Reshaping a nanobody against a histidine triad protein

The starting design was a 116-residue nanobody that sat against helices and neighboring loops of a histidine triad (HIT) protein from Pseudomonadota. Every structure and binding outcome here was computed, and none was measured.

Target: MFQLHERLAADTHKLGESRLCDVLLMNDNTWPWVILVPRVSGIREIYELPNEQQQRLLFESSALSEGMMELFGGDKMNVAALGNMVPQLHLHHIVRYQGDPAWPGPVWGKQPPVPYTEEQQASVKAKLQPLLEQLA

Starting nanobody: QVQLQESGGGLVQPGGSLRLSCAASGDISGLTHWGWYRQSPGKQRELVATIARRGRQFHVYSVKGRFTISRENAKNAWYLQMNSLKPEDTGVYYCHADNRGFRHSWGQGTQVTVSS

Numbering runs sequentially along each chain, not by an antibody scheme. The binder's H33 in CDR1 and R56 in CDR2 met the target around E70, while its F58, L47 and V60 rested on the target's P130. From CDR3, D98 formed a salt bridge with the target's K127, and R100 and F102 lay against the target's Y97.

The first design combined H33→E, R100→Y and G101→F, which left the nanobody a far weaker binder in prediction. H33 had hydrogen-bonded to the target's E70 backbone, and R100 had leaned on the target's F72 and Y97. The variant could not be placed reliably, so the loss could not be traced to any one replacement.

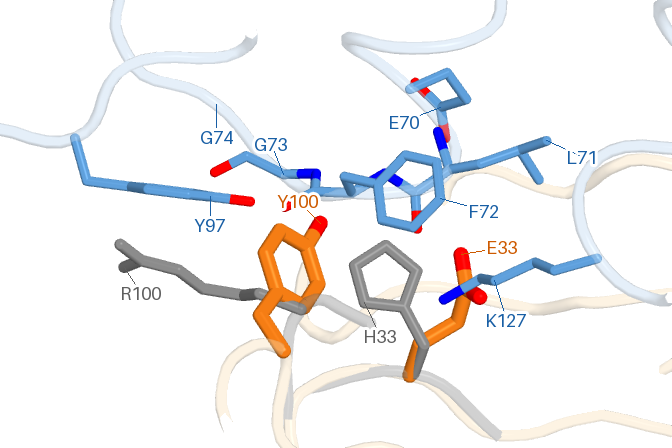
H33→E and R100→Y, overlaid on the earlier pose near the target's E70, F72 and Y97, with old side chains gray, new ones orange and target residues blue. Throughout, dashed lines are the polar contacts of just the one model drawn; only those that persist from model to model count as bonds in the text.

With H33→S and F102→V applied to the starting design, predicted binding was greatly enhanced. The small serine gave up histidine's hold on the target's E70 and L71 and hydrogen-bonded to its K127. Valine lost phenylalanine's packing on the target's N29, T30, P32 and Y97. The binder shifted, moving its E46 away from the target's like-charged E133, so smaller side chains may have allowed a better seating. Both replacements were kept.

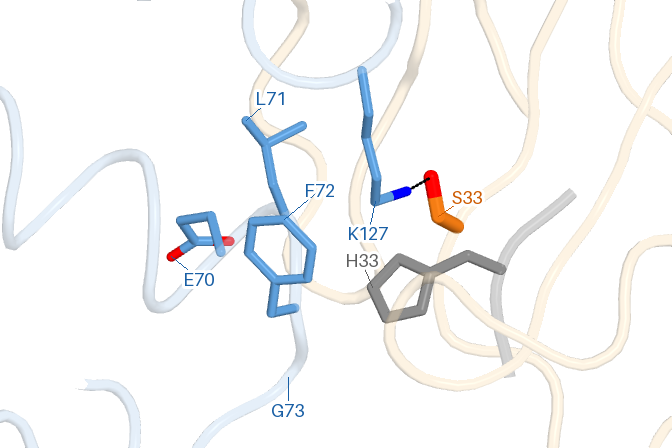
H33→S beside the target's E70, L71 and K127.

The variant adding R54→H, R56→N and H104→E was expected to bind more tightly than the best design so far. R54 had only grazed the target, whereas histidine hydrogen-bonded to the target's G74 backbone and D75. N56 stayed against the target's E70 but lost arginine's bond to Q134. E104 kept a hydrogen bond to the target's S123, despite the like-charged E119 nearby. The pose shifted again, and the binder's R53 gained a salt bridge with the target's D75. A better grip on that acidic loop plausibly helped, and all three replacements were carried forward.

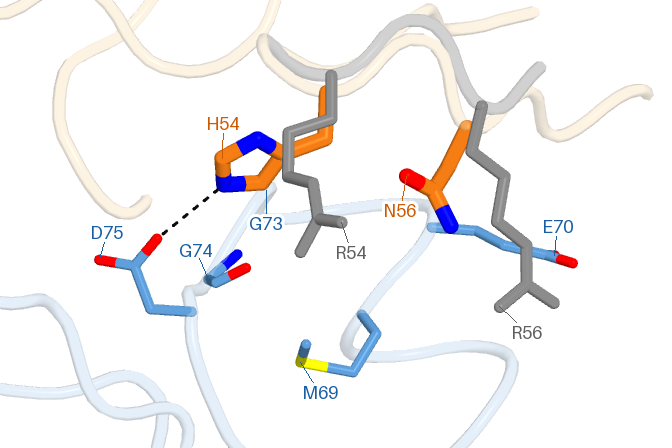
R56→N and R54→H near the target's E70, G74 and D75, with the old binder overlaid on the new pose.

R53→H and F58→M made for a much weaker predicted binder than the best design so far. Histidine still bonded to the target's G73 backbone but lost the salt bridge to D75. F58 had spread across the target's E70, L71, P130 and L131, while methionine reached only L71 and P130. Either the missing charge or the reduced cover could have been responsible.

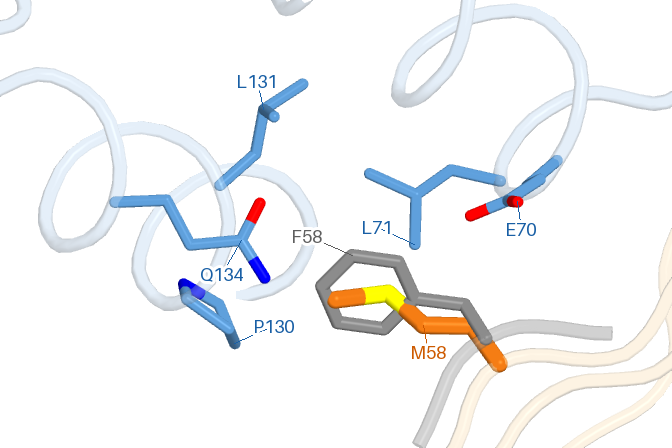
F58→M among the target's E70, L71, P130 and L131.

With F58→P and V102→E, modelled binding fell sharply. Proline kept none of the aromatic ring's packing. V102, which in the best design so far had settled against the target's Y116 and Q120, became a glutamate with no lasting contact. The binder moved, and its L47 and V60 also left the target's P130, suggesting that the whole hydrophobic patch had come apart.

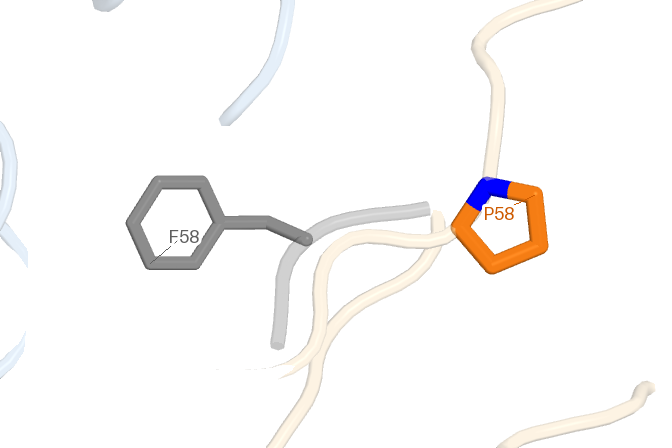
F58→P, with the old binder overlaid on the new pose and no target residue near enough to draw.

The design with A52→I, R53→S and H54→N was predicted to bind far less tightly than the best design so far. Isoleucine filled space against the target's E70 and G73, which alanine had hardly reached. But S53 and N54 made no stable contact, abandoning the bonds to the target's G73, G74 and D75. Extra packing apparently could not stand in for that polar network.

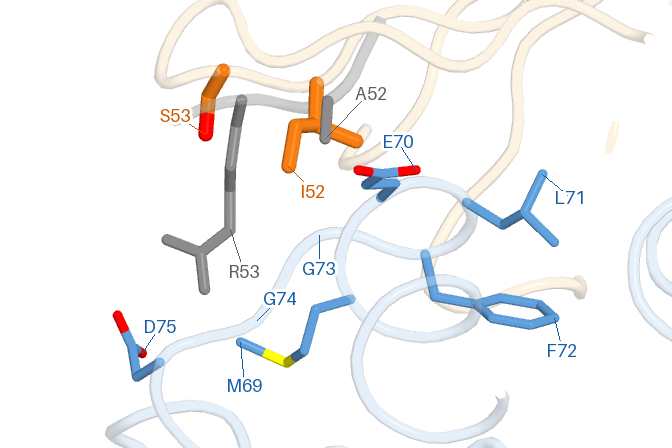
A52→I and R53→S beside the target's E70, G73 and D75.

S33→L, H54→N and N56→F left a far weaker binder by prediction. Leucine lay against the target's L71 and F72 but, lacking a hydroxyl, gave up serine's bonds to the L71 backbone and K127. N54 held the target's D75 but not G74, and F56 lost touch with the target's E70. The pose shifted, perhaps because these polar sites suited greasy side chains poorly.

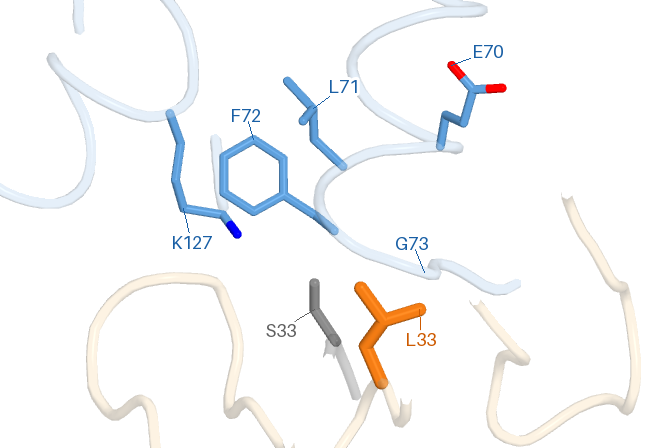
S33→L near the target's L71, F72 and K127.

With R53→D, N56→V and F58→Y in place, expected binding was greatly reduced. Valine still met the target's E70, and tyrosine kept most of phenylalanine's packing while bonding to the target's L131 backbone. The likeliest cause was D53, which only brushed the target's G73 and put a negative charge where a positive one had paired with D75.

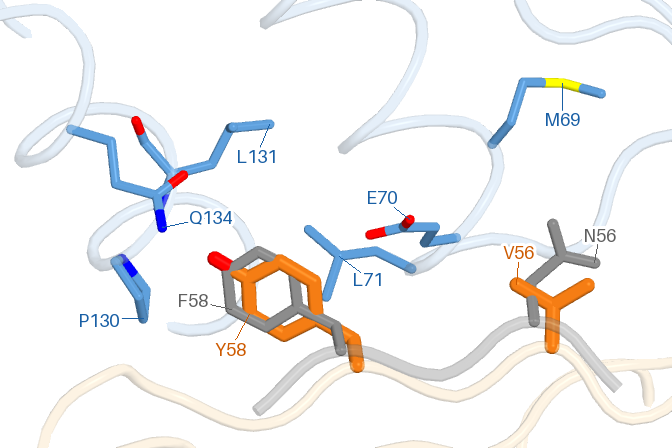
F58→Y and N56→V near the target's E70, L71, P130 and L131.

The G101→L and E104→D variant was modelled as binding much less tightly than the best design so far. Glycine had skimmed the target's F72 and V124, and leucine skimmed its N29 instead. D104 kept the bond to the target's S123 and avoided E119. Although the binder's F58 slipped off the target's L131, the contacts did little to explain so large a drop. CDR3 may have needed glycine's flexibility.

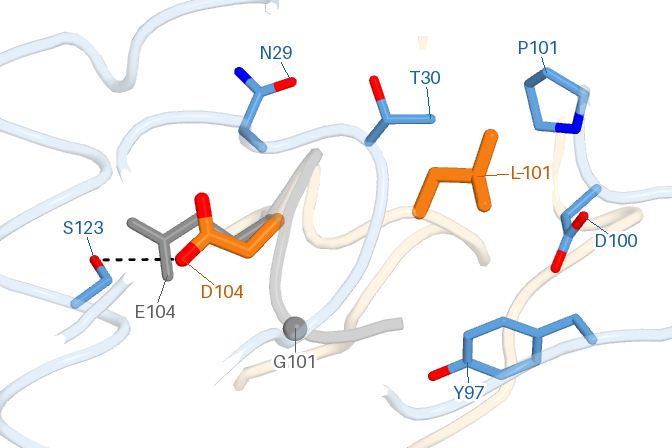
G101→L and E104→D near the target's N29, Y97 and S123, with the old binder overlaid on the new pose.

T50→W, R53→I and F58→V gave a far weaker predicted binder. Tryptophan brought bulk where threonine had lightly met the target's E70, L71 and K127, while the other replacements removed the charge facing the target's D75 and the ring covering its L71 and P130. No dependable pose emerged to separate these effects.

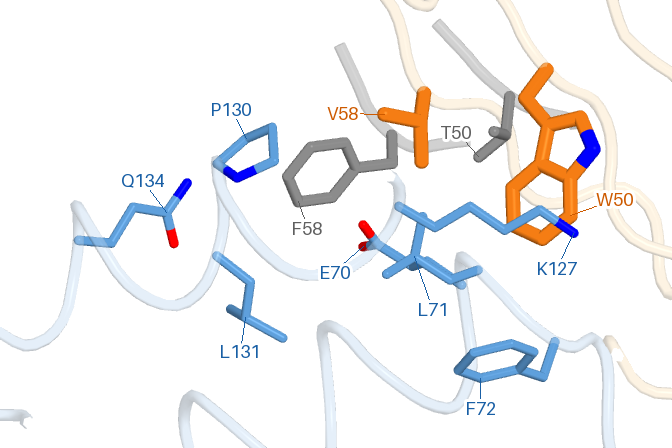
F58→V and T50→W near the target's L71, K127 and P130.

With N56→R, F58→Y and R100→G applied, predicted binding was reduced. The restored arginine lay on the target's E70 as asparagine had, and tyrosine added hydrogen bonds to the target's L131 backbone and Q134. Glycine, however, lost R100's packing against the target's Y97 and D100, which may have outweighed those gains.

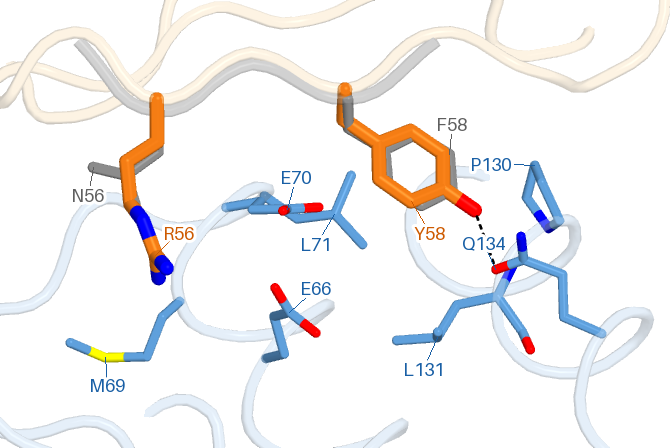
F58→Y and N56→R near the target's E70, L131 and Q134.

The T32→N and S33→N variant was expected to bind less tightly than the best design so far. N33 preserved serine's hydrogen bonds and added one to the target's E70 backbone, but N32 largely lost threonine's packing on the target's Y97. That small nonpolar contact may have been worth more than the new bond.

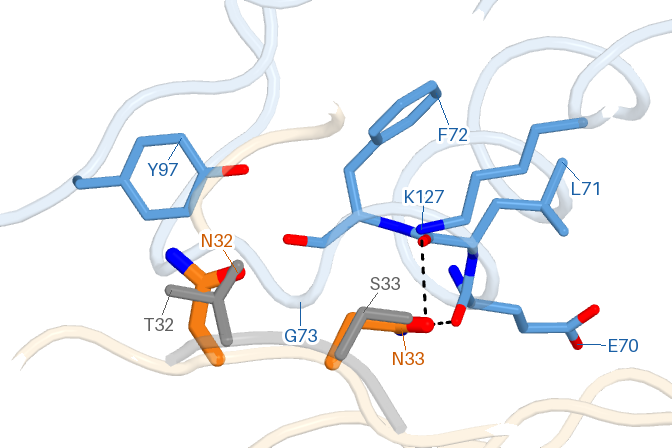
S33→N and T32→N near the target's L71, Y97 and K127.

D98→Y and G101→L left the nanobody a much weaker binder in the model. Tyrosine traded the salt bridge with the target's K127 for packing on its F72, and the binder's S33 let go of K127 too. Leucine found no firm contact in place of glycine's light ones. Burying a lysine without partners is generally costly, which may have contributed.

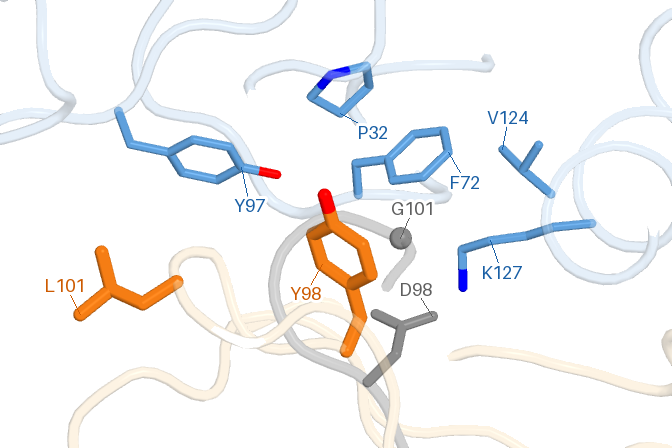
D98→Y and G101→L near the target's F72, V124 and K127.

With T32→I, T50→A and R100→V, computed binding dropped steeply. T32 and R100 had both rested on the target's Y97, while T50 had been only marginally involved. Disturbing the packing around that ring may have mattered, but the variant had no trustworthy pose to confirm it.

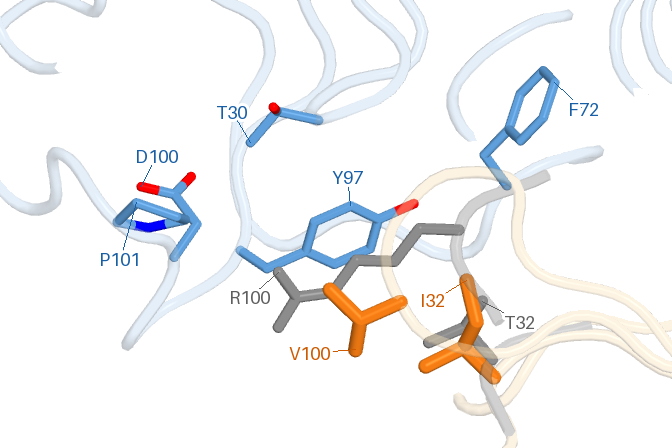
R100→V and T32→I near the target's F72, Y97 and D100.

The design with T32→V, R53→F and D98→N was predicted to bind far less tightly than the best design so far. Valine preserved the packing on the target's Y97. F53 lay along the target's G73, G74 and D75, and N98 hydrogen-bonded to its K127, but neither could form a salt bridge. Staying in contact was apparently no substitute for complementary charge.

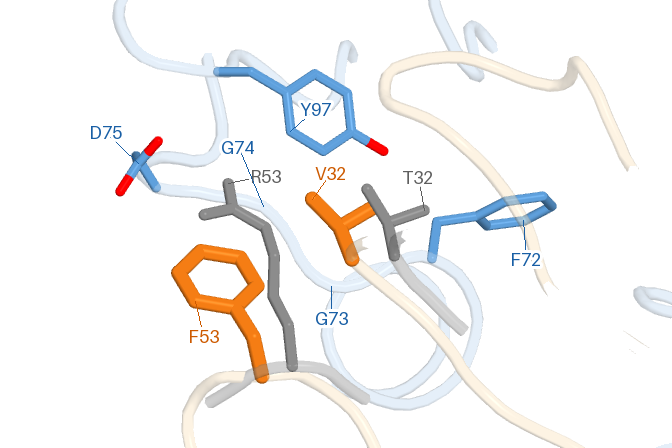
R53→F and T32→V near the target's G73, D75 and Y97.

The best design overall was the third, carrying H33→S, R54→H, R56→N, F102→V and H104→E. Its interface was modelled with confidence, and it was predicted to bind far better than the start.

Final nanobody: QVQLQESGGGLVQPGGSLRLSCAASGDISGLTSWGWYRQSPGKQRELVATIARHGNQFHVYSVKGRFTISRENAKNAWYLQMNSLKPEDTGVYYCHADNRGVRESWGQGTQVTVSS

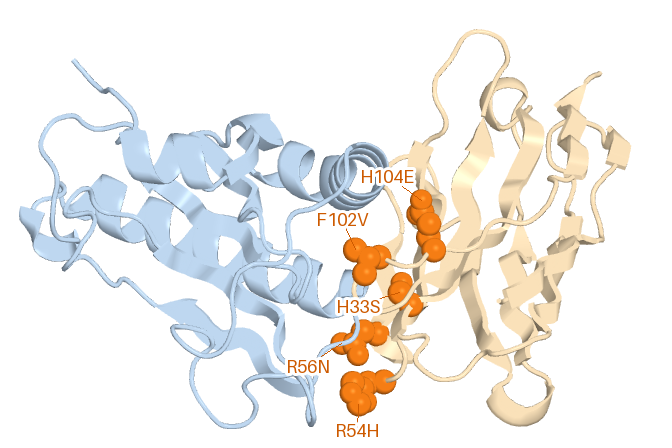
The whole final complex, with the target pale blue, the binder pale orange and side chains that differ from the start as orange spheres.

Because replacements always came in groups, what this target wants is inferred position by position. The predictions favor complementary charges, with the binder's R53 facing the target's D75 and the binder's D98 facing its K127. They favor hydrogen bonding from H54 to the target's G74 and D75, and from a small polar residue at binder position 33 to the target's L71 backbone and K127. Between those sites and the framework, the binder does best with phenylalanine at 58 covering the target's L71, P130 and L131, supported by L47 and V60, and with T32 and R100 resting on the target's Y97.

The predictions disfavor neutralizing either charged anchor, removing the ring at binder position 58, or putting bulk in place of the binder's G101. New hydrogen bonds or packing did not rescue designs that gave up these features.